# Substitutions in a minibinder against the DDI1 homolog 2 ubiquitin-like domain

The target is the ubiquitin-like domain of *Xenopus tropicalis* protein DDI1 homolog 2.

Target sequence: MLITVYCVRRDLSEVTFSLEVDGDFELENFRALCELESGIPASETLIVYAERPLTNNQRSLASYGLKDGDVVILRQRETPE

Starting binder: SKLEEKFIKVVEVIFKHLLLRVKEKDKKVVLETLEELIEIIRDGADLDKVRELFDRKYKKMSEEDKELFNRIKNIMVRLVSPYKKKAQ

Here is the predicted structure of the unmutated complex.
Amino acid sequence: MLITVYCVRRDLSEVTFSLEVDGDFELENFRALCELESGIPASETLIVYAERPLTNNQRSLASYGLKDGDVVILRQRETPE
Amino acid sequence: SKLEEKFIKVVEVIFKHLLLRVKEKDKKVVLETLEELIEIIRDGADLDKVRELFDRKYKKMSEEDKELFNRIKNIMVRLVSPYKKKAQ
């Protein structure tokens, strides 16, 4: 499935990128792809889907309801986790 | 194993995205890294061998792609460690 990532950095700059992933990928692996594309360490990011943070790294993307063509927000946090 | 093949598929997807970002001249080094990394994963996923692999290949990358390659190194080291614990 193709997911669009809307990335907001700490300095409020914005970038958008797309990830081709499988629905059975765990969130941890999706966060790794976000780190590769954005350059922001996964430990400093929050992923928001449908206005809710995704927090369990062992859950699959499909279990969170992610579908082909969906958009997620990748936000750089003000302080490290 | 089923866990091993699932993890290798994840690694392949990550490297697919890396290949889309690197310069053409660096793609051979990236593909070599992927092949050797899969071998290390199949042979017990030794973290020291993973680090040594990335450090050796880093020297072969053009300056333009060294930062991106270092980013992938840090990601892979972080993913291999918990995979190794699950595979035990």
């Amino acid at each position: 499935m193709l997911i669009t990532v809307y990335c907001v950095r700490r300095d409020l700059s914005e970038v958008t990128f797309s990830l081709e992933v499988d629905g059975d990928f765990e969130l941890e692996n999706f966060r790794a792809l976000c780190e590769l594309e954005s350059g922001i360490p996964a430990s400093e990011t929050l992923i928001v889907y449908a206005e809710r943070p995704l927090t369990n790294n062992q859950r699959s993307l499909a279990s969170y309801g992610l579908k082909d063509g969906d958009v997620v927000i990748l936000r750089q946090r003000e302080t490290p986790e | 194993s089923k866990l091993e093949e699932k993890f290798i598929k994840v690694v392949e997807v990550i490297f697919k995205h890396l290949l889309l970002r690197v310069k053409e001249k660096d793609k051979k080094v990236v593909l070599e890294t992927l092949e050797e990394l899969i071998e290390i994963i199949r042979d017990g996923a030794d973290l020291d061998k993973v680090r040594e692999l990335f450090d050796r290949k880093y020297k072969k990358m053009s300056e333009e792609d060294k930062e991106l390659f270092n980013r992938i190194k840090n990601i892979m080291v972080r993913l291999v460690s918990p995979y190794k614990k699950k595979a035990q």

Every structure and effect on binding described here comes from computation, not experiment.

## Around target Phe25 and Glu20

Q: Binder Val13 rests against target Phe25, and binder Lys86 forms a salt bridge with target Glu26. What does p.Val13Thr + p.Lys86Pro do?

A: The pair ranks higher and becomes the incumbent, the design to beat. Thr13, shaped much like valine, keeps the Phe25 contact, while Pro86 loses the bridge. The contacts do not explain the gain.

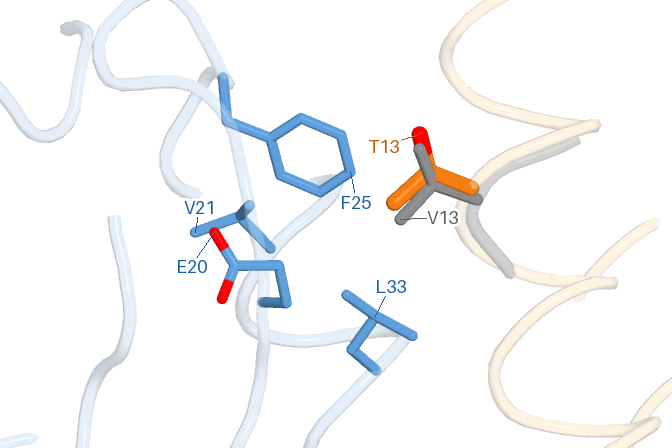
The p.Val13Thr site near target Phe25, with the old side chain gray, the new one orange and target residues blue. Throughout, dashed lines are the polar contacts of just the one model drawn; the discussion ignores those that don't recur across predictions.

Q: Binder His17 lies against target Leu19, Glu20 and Leu33 and hydrogen-bonds to the Glu20 backbone. How does p.His17Gln fare?

A: It scores below the incumbent. Gln17 still meets both leucines, but trades Glu20 for target Leu36 and a hydrogen bond to target Glu37. The ring's fit and backbone bond are probably worth more.

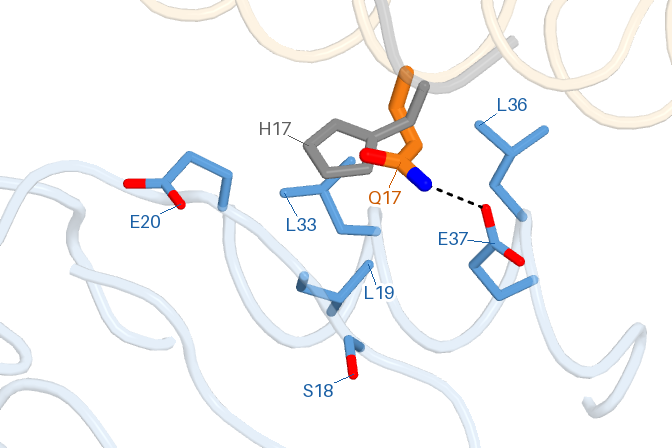
The p.His17Gln site with target Leu19, Glu20, Leu33 and Glu37.

## Facing target Glu35 and Leu36

Q: Binder Arg78 forms a salt bridge with target Glu35. What follows from p.Arg78Tyr?

A: The modelled interface deteriorates sharply. Tyr78 contacts and hydrogen-bonds to target Glu28 instead, apparently a poor substitute for paired charges.

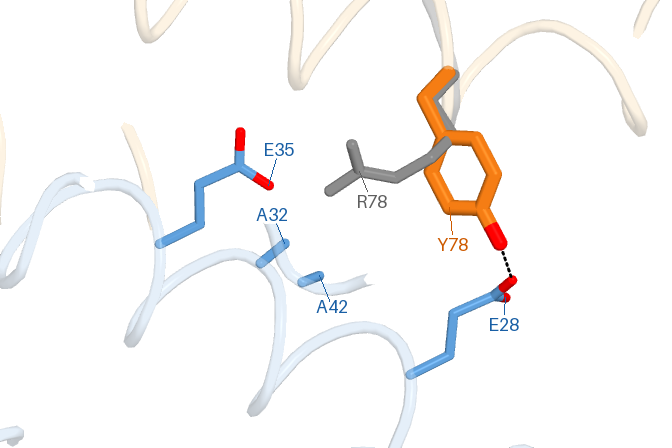
The p.Arg78Tyr site with target Glu28 and Glu35.

Q: Binder Ile72 touches target Leu36, and binder Ile75 touches target Ala32, Glu35 and Leu36. What about p.Ile72Leu + p.Ile75Asp?

A: This round ranks far lower, and the binder cannot be placed reliably. Aspartate, charged against a hydrophobic patch and beside a glutamate, is the likelier cause, though neither substitution is tested alone.

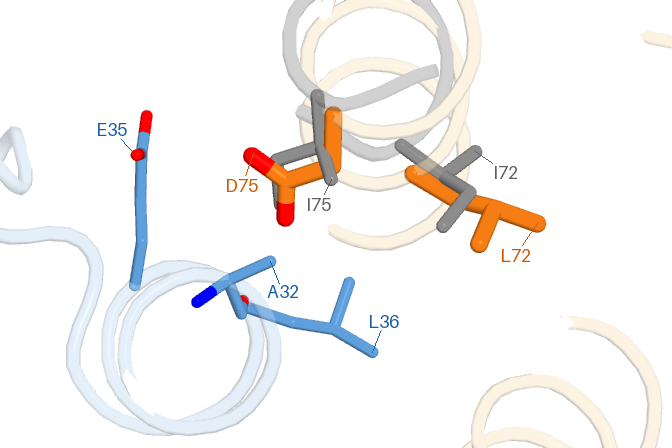
The p.Ile72Leu + p.Ile75Asp sites with target Ala32, Glu35 and Leu36.

## Binder Val10 and the interface arginines

Q: Binder Val10 sits against target Phe25 and Asn29, while binder Arg21 engages target Glu37 through packing, a salt bridge and a backbone hydrogen bond. How does p.Val10Ile + p.Arg21Gln compare?

A: It is expected to reduce affinity. Ile10 keeps valine's partners, and Gln21 makes only a hydrogen bond to Glu37. Crowding at position 10 or a poorer fit at 21 could be responsible.

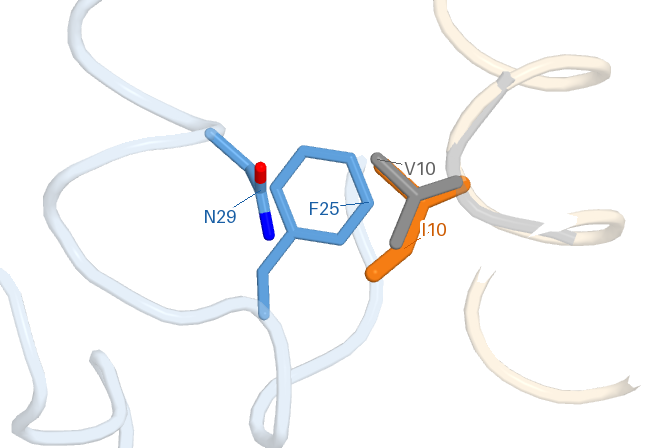
The p.Val10Ile site with target Phe25 and Asn29.

Q: With binder Arg78 paired to target Glu35, what does p.Arg78His do?

A: It scores far below the incumbent. His78, shorter and mostly uncharged, merely grazes target Glu28. Like the tyrosine result, this suggests that the position needs reach and positive charge.

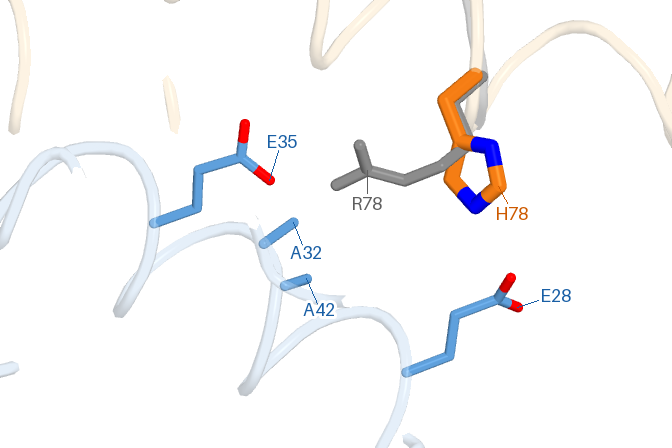
The p.Arg78His site with target Glu28 and Glu35.

Q: Binder Arg71 lies along target Leu36 and Gly39, hydrogen-bonding to the Leu36 backbone, and binder Val10 meets target Phe25 and Asn29. What comes of p.Val10Met + p.Arg71Trp?

A: The modelled interface deteriorates greatly, with no dependable binding orientation. A rigid indole may fit poorly where arginine lies, or methionine may crowd valine's site.

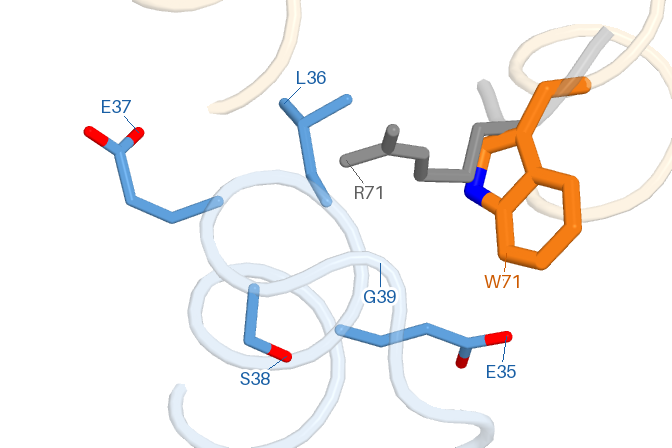
The p.Arg71Trp site with target Leu36 and Gly39.

Q: Binder Arg21 contacts both the side chain and backbone of target Glu37. How does p.Arg21Asn rank?

A: About level, so the incumbent stays. Asn21 hydrogen-bonds to Glu37, and the salt bridge seems dispensable here. Lost charge alone is therefore unlikely to explain the round with Gln21.

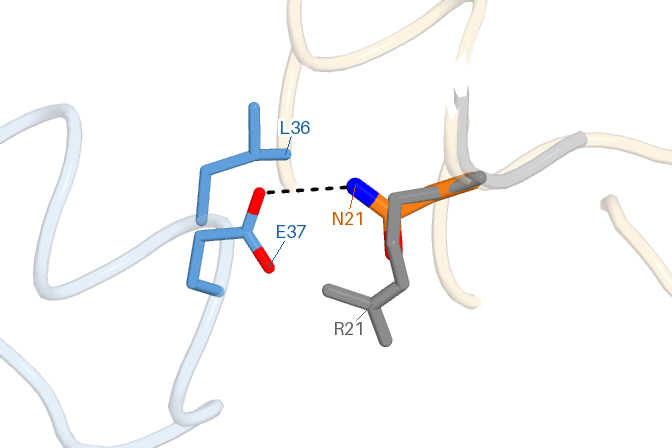
The p.Arg21Asn site with target Leu36 and Glu37.

## Around target Leu33 and Glu37

Q: Binder Ile14, in helix 1, touches target Leu33. What is the effect of p.Ile14Phe?

A: It is expected to enhance affinity and is carried forward. Phe14 reaches target Ala32 as well as Leu33. Binder Leu18 and Leu68 lose touch with target Leu36, and binder Leu79 with target Glu28, but the ring probably compensates by covering the hydrophobic surface better.

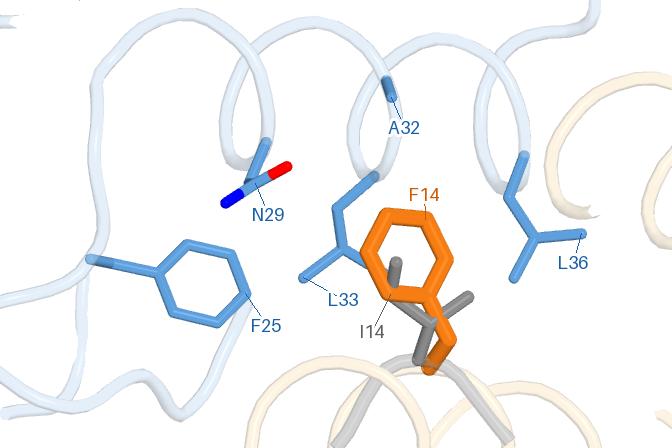
The p.Ile14Phe site with target Phe25, Ala32 and Leu33.

Q: Binder Arg21 and Arg71 both hydrogen-bond to the target Leu36 backbone, and Arg21 also binds target Glu37. What happens with p.Arg21Phe + p.Arg71His?

A: The design ranks far lower. Phe21 leans on Leu36 and Glu37 without hydrogen bonding, and His71 only brushes target Glu35. Binder Ile72 and Ile75 also leave Leu36. New contacts from binder Phe14 and His17 apparently cannot replace the lost anchors.

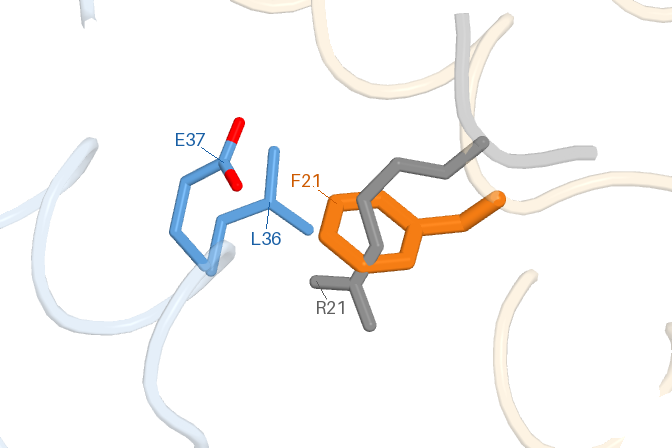
The p.Arg21Phe site with target Leu36 and Glu37.

## Binder helix 3 and the C-terminal end

Q: Binder Asp48, in helix 3, has no lasting contact with the target. What does p.Asp48Asn do?

A: It scores about the same and is not retained. Asn48 also stays clear of the target, so removing this distant charge seems immaterial.

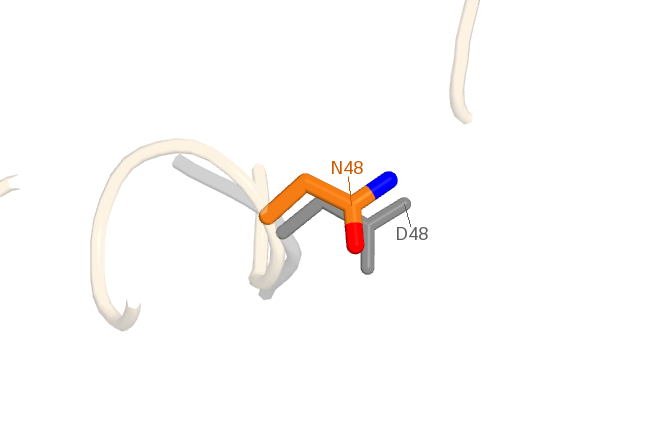
The p.Asp48Asn site, with no target residue close enough to draw.

Q: Neither binder Pro82 nor Pro86 engages the target consistently. How does p.Pro82Lys + p.Pro86Arg fare?

A: The modelled interface improves, giving a new incumbent. Lys82 lies against target Glu28 and forms a salt bridge with it, while Arg86 restores the bridge to target Glu26. Complementary charge is a plausible reason, and removing prolines may steady helix 4, but the individual contributions are unknown.

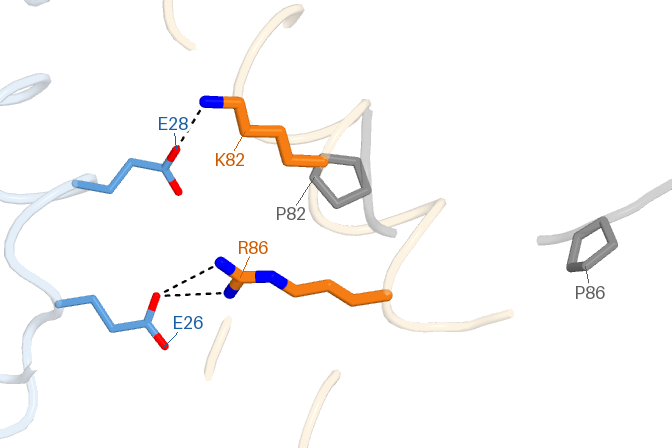
The p.Pro82Lys + p.Pro86Arg sites with target Glu26 and Glu28.

## Along binder helices 1 and 4

Q: Binder Ile72 rests on target Leu36, and binder Leu79 skims target Asn29. What results from p.Ile72Arg + p.Leu79Thr?

A: The pair scores far below the incumbent. Both new residues keep the same partners, but binder Arg21 loses its Leu36 backbone bond and its packing against target Glu37. Arg72 may disturb that neighbourhood, or the two more polar side chains may weaken the binder's own core.

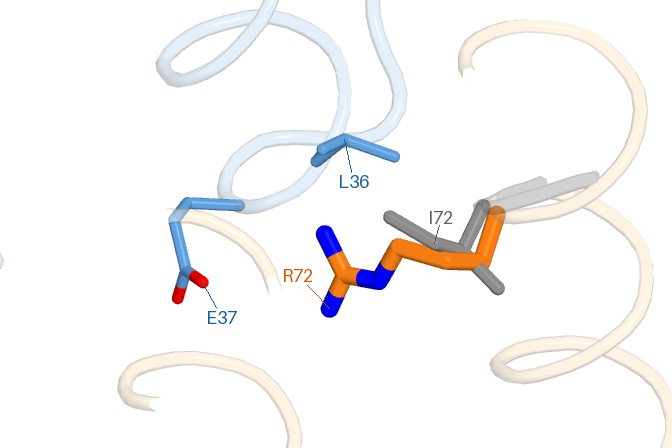
The p.Ile72Arg site with target Leu36 and Glu37.

Q: Binder Lys6 lightly touches target Asp24 and Glu26, while binder Phe14 covers target Phe25, Ala32 and Leu33. What about p.Lys6Leu + p.Phe14Tyr?

A: A large reduction in affinity is predicted, and the binder docks differently. Tyr14 keeps Phe25 and Leu33 but hydrogen-bonds to the target Glu20 backbone, while Leu6 meets target Ala32 and Glu35. The hydroxyl's need for a partner may drive the shift, although Leu6 could contribute.

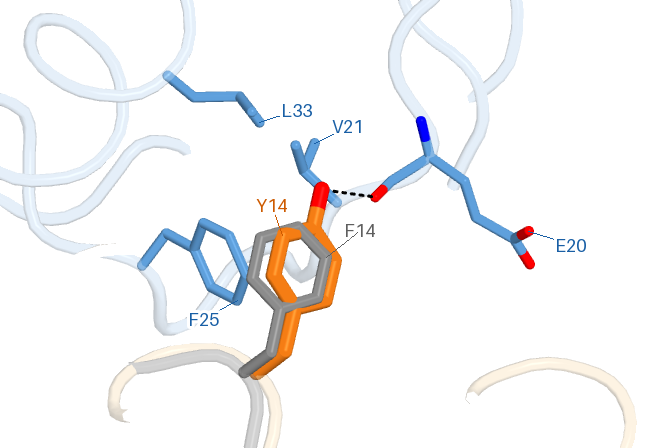
The p.Phe14Tyr site with target Glu20, Phe25 and Leu33, with the old binder overlaid on the new pose.

Q: Binder Arg71 bonds to the target Leu36 backbone, and binder Arg78 pairs with target Glu35. How does p.Arg71Phe + p.Arg78Tyr compare?

A: It ranks far lower. Phe71 lies against Glu35 and Leu36 without the backbone bond, and Tyr78 again turns to target Glu28. Binder His17 and Arg21 lose contacts too. Tyr78 alone was already very costly, so the share due to Phe71 is uncertain.

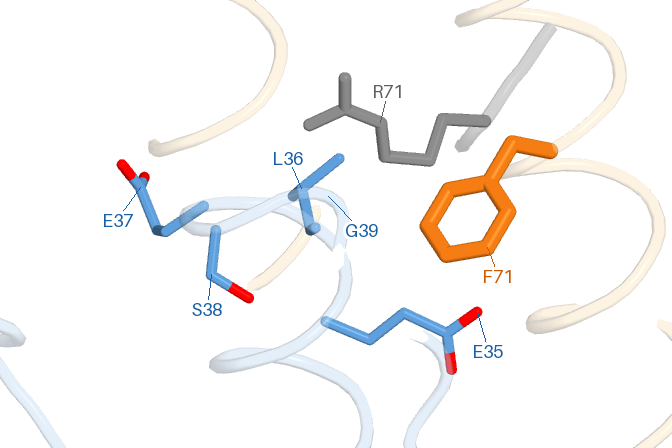
The p.Arg71Phe site with target Glu35, Leu36 and Gly39.

Q: Binder Lys6 just reaches target Asp24 and Glu26. What does p.Lys6Ile do?

A: The ranking is essentially unchanged, and the incumbent stays. Ile6 makes no persistent contact, so the lysine seems to add little. This points, without proof, to Tyr14 as the cause of the earlier reorientation.

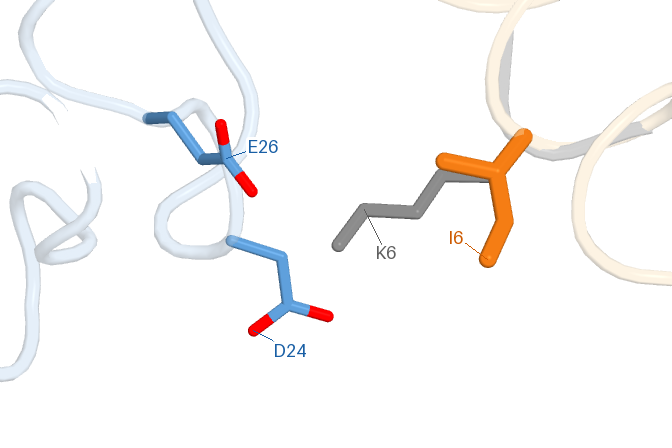
The p.Lys6Ile site with target Asp24 and Glu26.

## The binder and the target surface

The best design carries p.Val13Thr + p.Ile14Phe + p.Pro82Lys + p.Lys86Arg relative to the start. It ranks far higher than the starting binder, and its interface is predicted with confidence.

Final binder: SKLEEKFIKVVETFFKHLLLRVKEKDKKVVLETLEELIEIIRDGADLDKVRELFDRKYKKMSEEDKELFNRIKNIMVRLVSKYKKRAQ

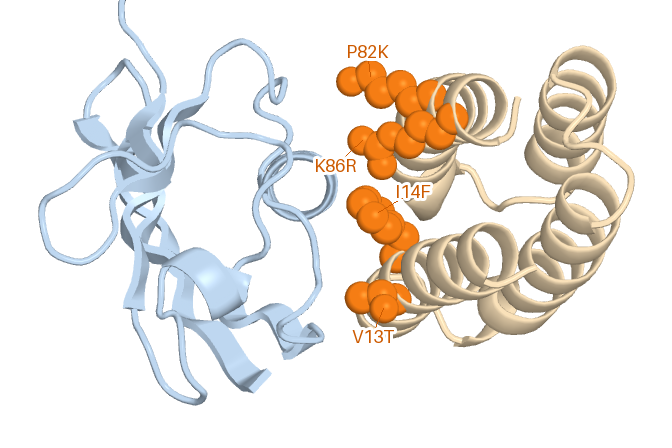
The final complex, with the target pale blue, the binder pale orange and side chains that differ from the start as orange spheres.

The predictions favor hydrophobic cover for target Phe25, Ala32, Leu33 and Leu36, supplied by binder Val10, Phe14, Ile72 and Ile75, with Thr13 alongside. They also favor hydrogen bonds to the target backbone, from binder His17 to Glu20 and from binder Arg71 to Leu36. Binder position 21 accepts arginine or asparagine facing target Glu37. Long, positive side chains suit the acidic rim: binder Arg78 for target Glu35 and, tested together, binder Lys82 and Arg86 for target Glu28 and Glu26.

The clearest substitutions to avoid in the binder are glutamine at 17 and tyrosine or histidine at 78. On evidence from paired substitutions only, the predictions also disfavor aromatic rings at 21 or 71, charges at 72 or 75, larger side chains at 10 and tyrosine at 14.